Shaping an antibody against a cyanobacterial glutaredoxin

The target, a glutaredoxin family protein from Cyanophyceae: MKQIIFYTKPGCHLCEGLAEKLAQVTQVEFQLEMRDITTNPQWFTRYQYEIPVLCLLENGQEKELPRFPPRMAVAKLEEKLAGYLA

The starting antibody Fv: VH: QVQLVQSGAEVKKPGASVKVSCKASGYTFTKSSMHWVRQAPGQGLEWMGTIYIYAGITNYAQKFQGRVSMTRDTSTSTVYMELSSLRYEDTAVYYCAREDNDDDDEDAEYPRAYADYWGQGTLVTVSS VL: QSVLTQPASVSGSPGQSITISCTGTSSNIGGNNYVSWYQQHPGKAPKLMIYEVSKRPSGVSSRFSGSKSGNTASLTISGLQAEDEADYYCFSLAKNSKLVFGGGTKLTVL

Modelled complex:
């Protein structure tokens, strides 16, 4: 099963919207690990102006996925995610 | 009504350290980050680093890594910048400048990397 | 040496429009929309004039506008007035949440 890391922080409206959409994904199977960047200085320094960020974790390596526009429909997000995880 | 009031001018010798304070008022201190920016006489603005107030997390410009320390005291709404191993070229006006992190406004969808309110500046002179 | 390149000076006459450029790379100006502009009069703290490329804070004259194309951001001041004579700095997000200023542009109103 593919693992996705979701870098977020409390109060991030774009992060909340993406999380809600990811919870509606049924056509692609993956594990989601939520990472609050405010708990880790390295994550914060790297991602504070970029969140929400999704990374595919494979073989101990994180690969950032392309950003999803905030208005993207869940069906389109599912399609893109299937491609990235293939 | 947002105010950033900095500590007074300092005169230091080469090799010393300086600690500049910036007291914030008129907004929710923990819903912000504070930039430190300096300006040498006749020169441009130079970003030194930023502290995220809520968690105390810092990000420093590479040039200052190892010489600068930024801290905050949430009980007094004050940010501190300490610069060590001072050199003559560290003579500058040092500014604190706020980045609002309050997610309540209409544009909360974008993290903001800007400085909307500035302190009055603190002159630090390094001389023998 | 500034990562973002601005002209050292520009000049204009009252009532004219002028544009100040800020050129970076795909790692900063070209890679995101977190670009802001600051006005600084002699002896004063800088003032935010434009953020997120083109947005004006409350209280900033509509004579000030911002734009971006590729790796270059621009500040345009229309209807130039004597009080616009100041130094102007661009400011951009770069990689690893580092922030960078341009070298500054002195605007003279003749």
């Amino acid at each position: 099963m593919k693992q996705i890391i979701f870098y977020t922080k409390p109060g991030c409206h774009l992060c909340e919207g993406l999380a809600e959409k990811l919870a509606q994904v049924t056509q692609v199977e993956f594990q989601l690990e939520m990472r609050d960047i405010t708990t880790n200085p390295q994550w914060f320094t790297r991602y504070q102006y970029e969140i929400p960020v999704l990374c595919l974790l494979e073989n101990g390596q994180e690969k950032e996925l392309p950003r999803f526009p905030p208005r993207m429909a869940v069906a389109k997000l599912e399609e893109k995610l299937a491609g990235y995880l293939a | 009504q947002v105010q950033l009031v900095q500590s007074g001018a300092e005169v230091k010798k080469p090799g010393a350290s300086v600690k500049v304070s910036c007291k914030a008022s008129g907004y929710t201190f923990t819903k912000s980050s504070m930039h430190w920016v300096r300006q040498a006489p006749g020169q441009g603005l130079e970003w030194m680093g930023t502290i995220y107030i809520y968690a105390g997390i810092t990000n420093y410009a590479q040039k200052f890594q190892g010489r600068v320390s930024m801290t905050r005291d949430t009980s007094t709404s004050t940010v501190y910048m300490e610069l060590s191993s001072l050199r003559y070229e560290d003579t500058a006006v040092y500014y604190c400048a706020r980045e609002d992190n309050d997610d309540d406004d209409e544009d909360a969808e974008y993290p903001r990397a800007y400085a909307d309110y500035w302190g009055q500046g603190t002159l630090v002179t390094v001389s023998s | 040496q500034s990562v973002l390149t601005q002209p050292a000076s520009v000049s204009g006459s009252p009532g004219q429009s002028i544009t100040i450029s800020c050129t970076g790379t795909s790692s900063n100006i070209g890679g995101n929309n977190y670009v802001s502009w600051y006005q600084q009069h002699p002896g004063k703290a800088p003032k935010l004039m434009i953020y997120e490329v083109s947005k004006r804070p409350s209280g900033v004259s509509s004579r000030f506008s911002g734009s971006k194309s590729g790796n270059t951001a621009s500040l345009t001041i229309s209807g130039l007035q004597a009080e616009d004579e100041a130094d102007y700095y661009c400011f951009s997000l770069a990689k690893n949440s580092k922030l960078v200023f341009g070298g500054g542009t002195k605007l003279t109103v003749l």

Heavy-chain residues carry H:, light-chain residues L:, and target residues no prefix; each chain is numbered sequentially. Initially, CDR-H2 lies against the target's helical Thr38 and Phe44, CDR-H3 reaches Lys9 and Leu14, and CDR-H3 and CDR-L3 meet at Tyr49, in a loop. All structures and binding effects here are computed; none is measured. Each design is made from, and compared with, the best so far, called the parent.

Problem: Which direction does predicted binding move with H:Ile57→Phe/H:Asp103→Gly/H:Pro111→Ala?

Solution: Downward. In the parent, H:Ile57 rests on Thr38, Pro41 and Phe44, H:Asp103 forms a salt bridge with Lys9, and H:Pro111 meets Tyr49. The design has no reliable pose, so blame cannot be apportioned.

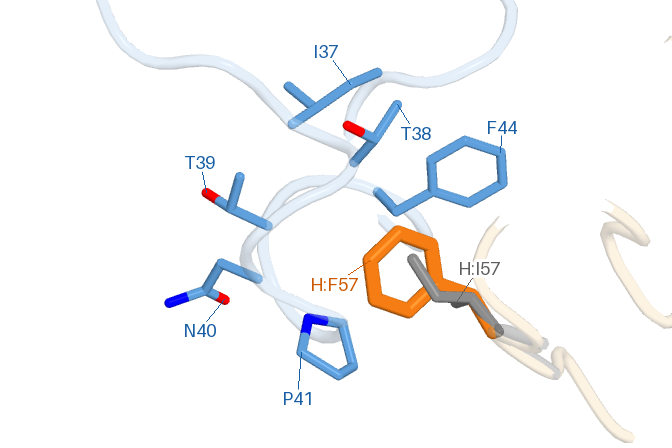
H:Ile57→Phe overlaid on the parent's pose near Thr38 and Phe44, with the old side chain gray, the new orange and target residues blue. Only one of the repeated predictions is pictured each time, with dashes for its possible hydrogen bonds; the text goes by what most predictions agree on, which may be fewer bonds.

Problem: True or false: H:Arg112→Met/L:Asn96→Tyr is predicted to cost some binding.

Solution: True, binding is lost, and the pose becomes uncertain. H:Arg112 only grazes Tyr49, and L:Asn96 grazes Thr45 and Arg46, so the contacts explain little.

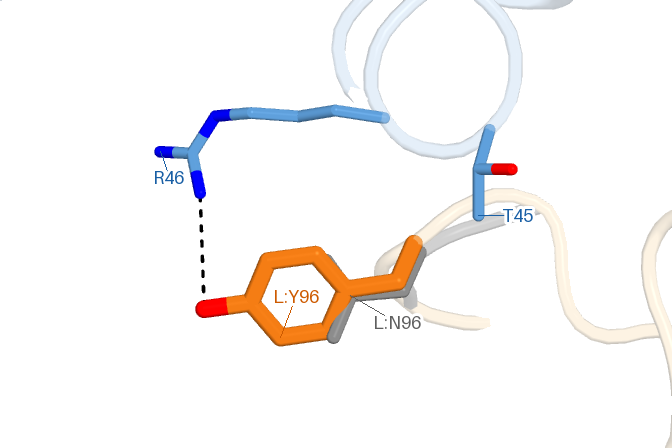
L:Asn96→Tyr beside Thr45 and Arg46.

Problem: Will L:Tyr34→Val/L:Leu93→Ile/L:Ser97→Thr let the binder engage more strongly?

Solution: No, less strongly, the prediction says. All three original residues border Tyr49, and L:Ser97 hydrogen-bonds to the Thr45 backbone. Branching near the main chain may fit badly here, though no dependable pose shows it.

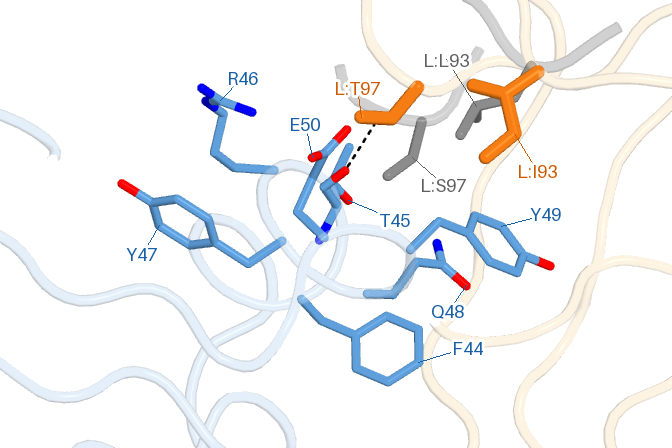
L:Ser97→Thr and L:Leu93→Ile near Thr45, Gln48 and Tyr49.

Problem: How should H:Glu99→Gly rank against the parent in predicted binding?

Solution: Below it, with no settled pose. This CDR-H3 glutamate lies against Tyr49 and hydrogen-bonds to it. Glycine has no side chain to do either, which probably explains the loss.

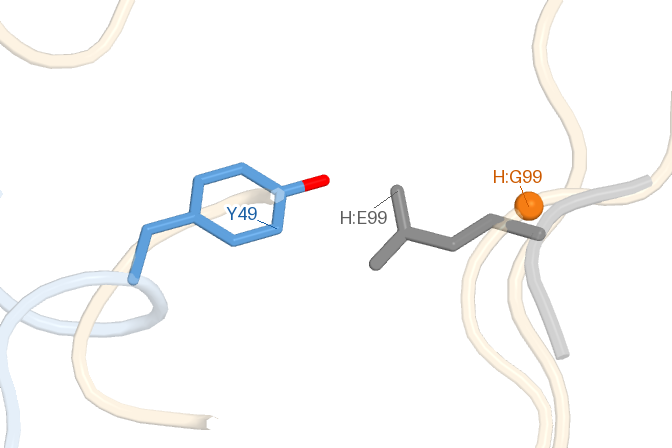
H:Glu99→Gly overlaid on the parent's pose beside Tyr49.

Problem: Does L:Ser97→Ile retain less predicted affinity than the parent?

Solution: Yes, less, and its placement is uncertain. The small CDR-L3 serine nestles against Gln48 and Tyr49 while bonding to Thr45. Isoleucine lacks the hydroxyl and probably crowds the space.

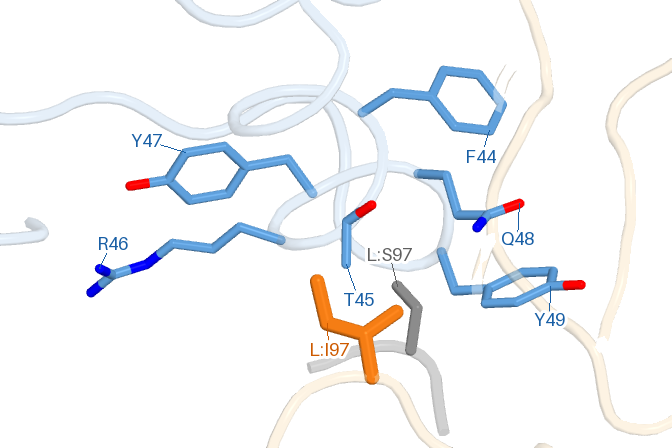
L:Ser97→Ile overlaid on the parent's pose near Thr45, Gln48 and Tyr49.

Problem: H:Tyr110→Arg/H:Arg112→Lys: keep or toss?

Solution: Either; predicted binding is about the same, and the parent stays. Position 110 gives up a glancing touch on Leu14. H:Lys112 settles against Tyr49 while H:Pro111 leaves it, perhaps an even trade.

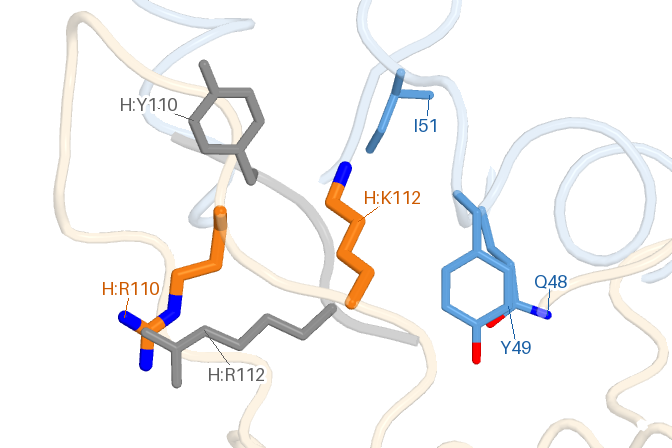
H:Tyr110→Arg and H:Arg112→Lys with Gln48, Tyr49 and Ile51.

Problem: Which way does predicted binding move with H:Ala55→Leu/H:Asp103→Tyr/L:Leu99→Arg?

Solution: Sharply downward, leaving no credible pose. Tyrosine cannot replace the salt bridge to Lys9, while the other changes add bulk beside Thr38 and charge beside Tyr49. Any of these could be responsible.

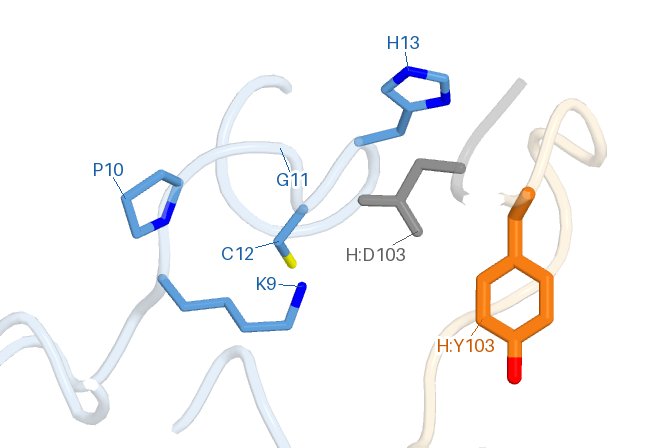
H:Asp103→Tyr overlaid on the parent's pose near Lys9, Gly11 and His13.

Problem: True or false: H:Tyr52→Phe/H:Ala113→Leu/L:Asn96→Asp is expected to cost some binding.

Solution: False; predicted binding is retained, but in a different pose. Position 52 leaves Thr38 and Phe44 for His13, Glu16, Gly17 and Glu20. Position 113 moves from Tyr49 to His13, and L:Asp96 brushes Gly11. A similar outcome can thus hide a different interface. The parent stays.

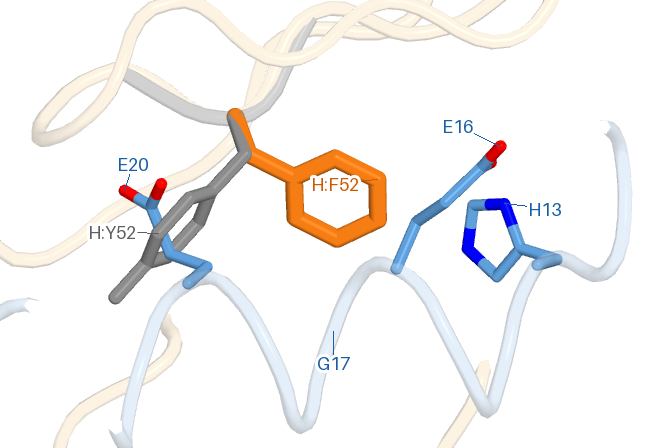
H:Tyr52→Phe near His13, Glu16, Gly17 and Glu20, with the parent overlaid on the new pose.

Problem: Will H:Tyr52→His/H:Glu99→Arg/H:Arg112→Lys strengthen engagement?

Solution: No, predicted binding is far weaker and the pose unresolved. Histidine offers Thr38 and Phe44 a smaller ring, and arginine puts a long cation where glutamate bonds to Tyr49. These seem likelier causes than H:Lys112, which was tolerated in an earlier pairing.

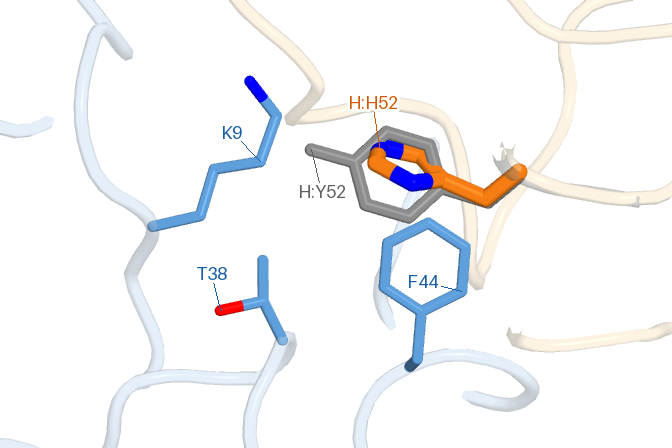
H:Tyr52→His overlaid on the parent's pose near Lys9, Thr38 and Phe44.

Problem: Where should H:Asp103→Glu rank in predicted binding?

Solution: Above the parent, which it replaces. Glutamate keeps the Lys9 salt bridge and adds a hydrogen bond to the His13 backbone, although H:Glu109 slips off Leu14. One more methylene plausibly gives the same charge a better reach.

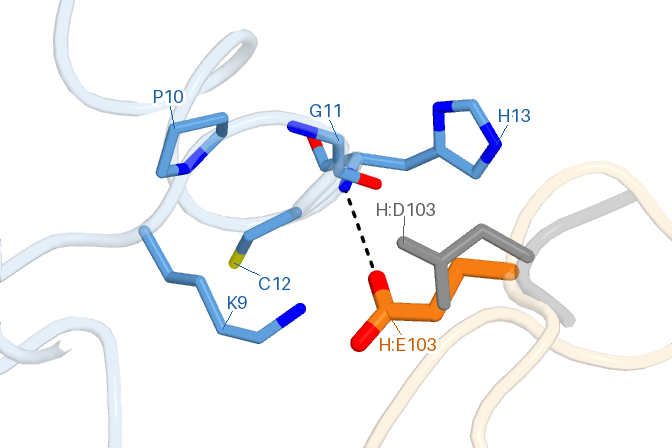
H:Asp103→Glu beside Lys9 and His13.

Problem: Does H:Glu99→Gln retain less computed affinity than the parent?

Solution: Yes, less. The neutral amide still lies against Tyr49 and hydrogen-bonds to it, and H:Tyr110 gains contact with Arg67, so the contacts do not account for the decline.

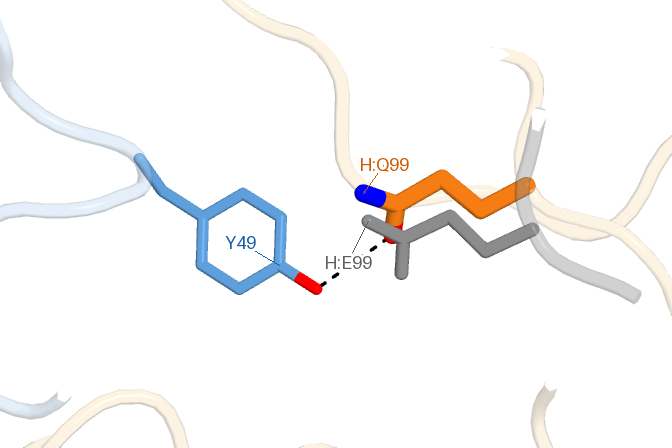
H:Glu99→Gln beside Tyr49.

Problem: L:Ser97→Leu: keep or toss?

Solution: Toss; predicted binding worsens greatly, and no trustworthy pose emerges. Like isoleucine, leucine brings a larger, nonpolar group to a spot that seems to need serine's small size and its bond to Thr45.

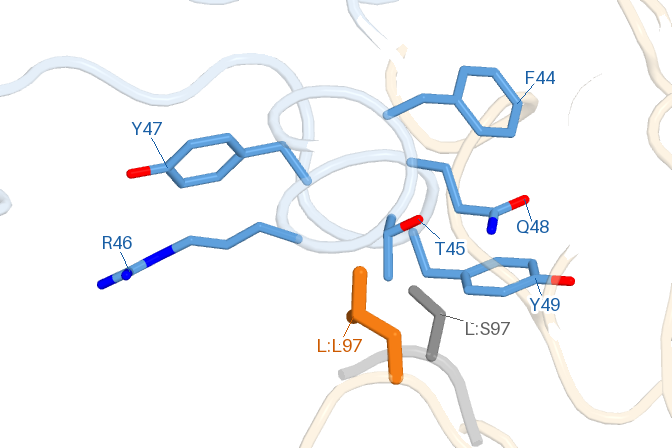
L:Ser97→Leu overlaid on the parent's pose near Thr45, Gln48 and Tyr49.

Problem: Which direction does modelled binding take with H:Ala115→Leu/L:Leu99→Phe?

Solution: Upward, and this becomes the parent. L:Phe99 in CDR-L3 reaches Tyr49, which leucine did not steadily touch in the parent, while L:Tyr34 loses its hold there. Position 115 makes no lasting target contact either way. Ring-against-ring packing is a plausible cause, but neither change is tested alone.

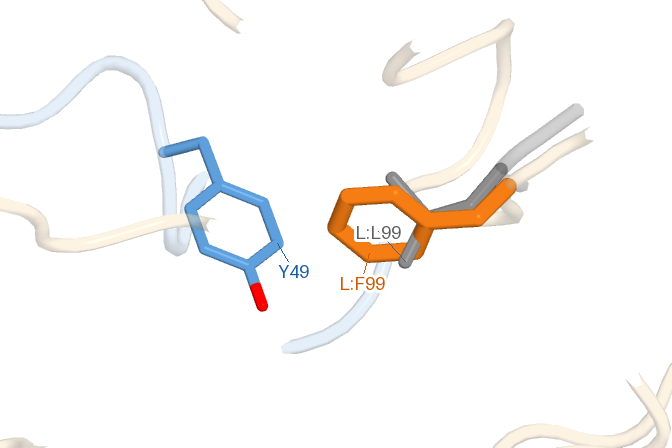
L:Leu99→Phe beside Tyr49.

Problem: True or false: on this parent, H:Glu99→Gln is predicted to cost some binding.

Solution: False; binding holds about level, and the parent stays. The Tyr49 bond survives as the pose shifts. H:Glu103 loses Lys9, while H:Asp107 pairs with Arg71 and H:Glu109 meets Arg67 and Pro70. The same change can evidently fare differently in a different background.

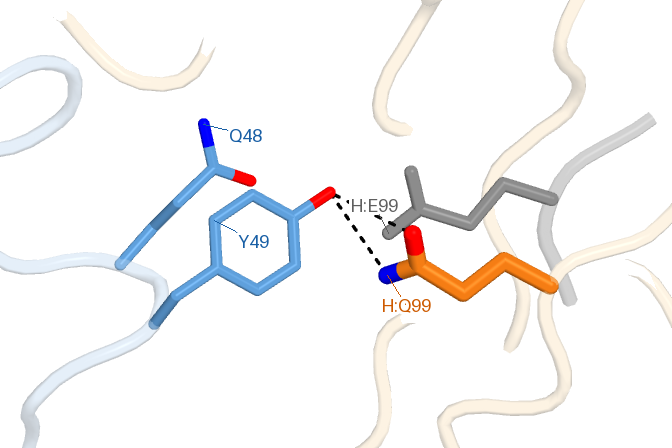
H:Glu99→Gln near Gln48 and Tyr49.

Problem: Will H:Glu99→Gln/H:Asp104→Lys/L:Tyr34→Arg let the binder engage more strongly?

Solution: Yes, far more strongly in the prediction, and it becomes the parent. In CDR-L1, tyrosine only skims Tyr49, whereas L:Arg34 hydrogen-bonds to its backbone and forms a salt bridge with Glu50. H:Gln99 keeps its bond, and position 104 loses a faint touch on His13. The pose shifts, exchanging the Lys9 salt bridge for bridges from H:Glu106 and H:Asp107 to Arg71. Since glutamine alone brought no gain, the arginine is an attractive explanation, though it is never isolated.

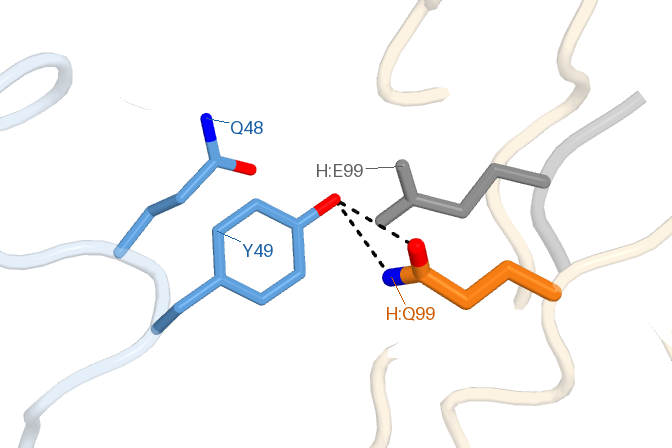
H:Glu99→Gln with Gln48 and Tyr49.

Problem: How should H:Glu109→Asn/H:Tyr110→Gln rank in expected binding?

Solution: Far below the parent. There, H:Glu109 rests on Pro70 and bonds through its backbone to Arg67, against which H:Tyr110 lies. Both replacements merely brush Leu14, and H:Glu106 loses Arg71. These smaller amides apparently fail to hold CDR-H3 on this patch.

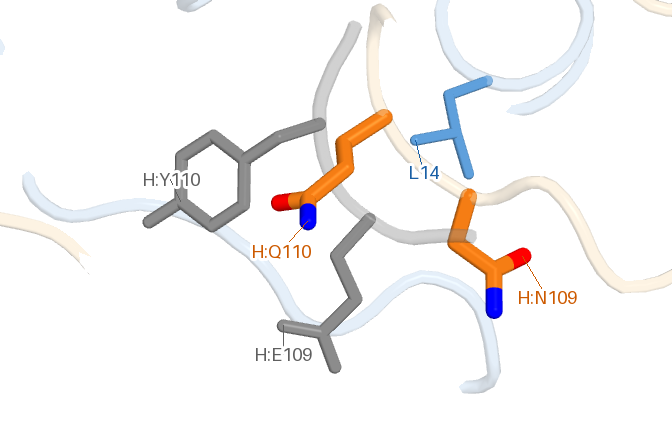
H:Glu109→Asn and H:Tyr110→Gln near Leu14, with the parent overlaid on the new pose.

Problem: Does H:Glu109→Tyr/L:Ser97→Gly retain less predicted affinity?

Solution: Yes, less. H:Tyr109 preserves the Arg67 and Pro70 contacts and adds Pro69, but L:Gly97 loses the Thr45 bond and hardly reaches Tyr49. The missing serine is the likelier cause, although H:Glu106 also parts from Arg71.

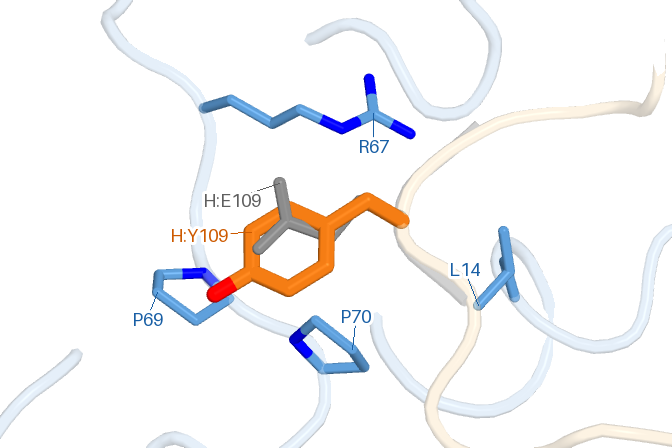
H:Glu109→Tyr near Arg67, Pro69 and Pro70.

Problem: H:Glu106→Ile/L:Asn96→Trp: keep or toss?

Solution: Either; predicted binding is essentially unaffected, so the parent stays. Isoleucine gives up the Arg71 salt bridge, tryptophan lies on Arg46 instead of Thr45, and H:Asn59 gains hydrogen bonds to Thr45 and Gln48. Gains may offset losses.

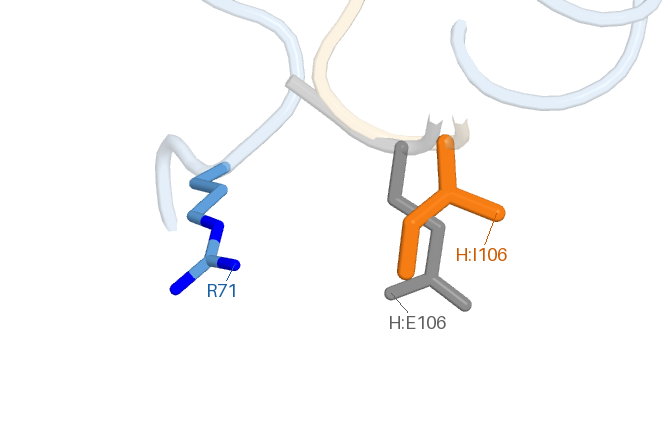
H:Glu106→Ile beside Arg71.

The best design carries H:Glu99→Gln/H:Asp103→Glu/H:Asp104→Lys/H:Ala115→Leu/L:Tyr34→Arg/L:Leu99→Phe. It is predicted to bind far better than the start, with a confidently modelled interface.

Its sequence: VH: QVQLVQSGAEVKKPGASVKVSCKASGYTFTKSSMHWVRQAPGQGLEWMGTIYIYAGITNYAQKFQGRVSMTRDTSTSTVYMELSSLRYEDTAVYYCARQDNDEKDEDAEYPRAYLDYWGQGTLVTVSS VL: QSVLTQPASVSGSPGQSITISCTGTSSNIGGNNRVSWYQQHPGKAPKLMIYEVSKRPSGVSSRFSGSKSGNTASLTISGLQAEDEADYYCFSLAKNSKFVFGGGTKLTVL

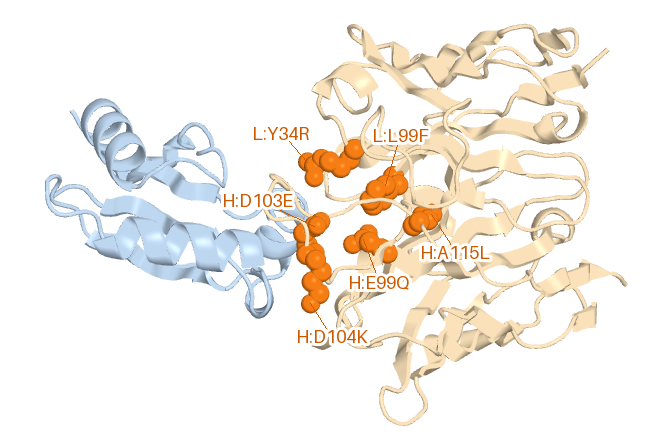
The final complex, target pale blue and binder pale orange, with side chains that differ from the start as orange spheres.

What does this target want? The predictions favor surrounding Tyr49 with a hydrogen-bonding side chain at H:99 and nonpolar packing from H:Pro111, H:Ala113, L:Leu93 and L:Phe99. Beside these, they favor serine at L:97 for the Thr45 backbone and arginine at L:34 for Glu50. H:Tyr52 and H:Ile57 cover Phe44, while H:Glu109 and H:Tyr110 hold CDR-H3 against Pro70 and Arg67.

Acidic CDR-H3 residues suit the target's basic side chains, but individual salt bridges appear negotiable: the one to Lys9 is absent from the best design, and the one from H:Glu106 can be traded away. The predictions argue against bulky nonpolar residues at L:97, glycine at H:99, and replacing H:Glu109 and H:Tyr110 together with smaller amides.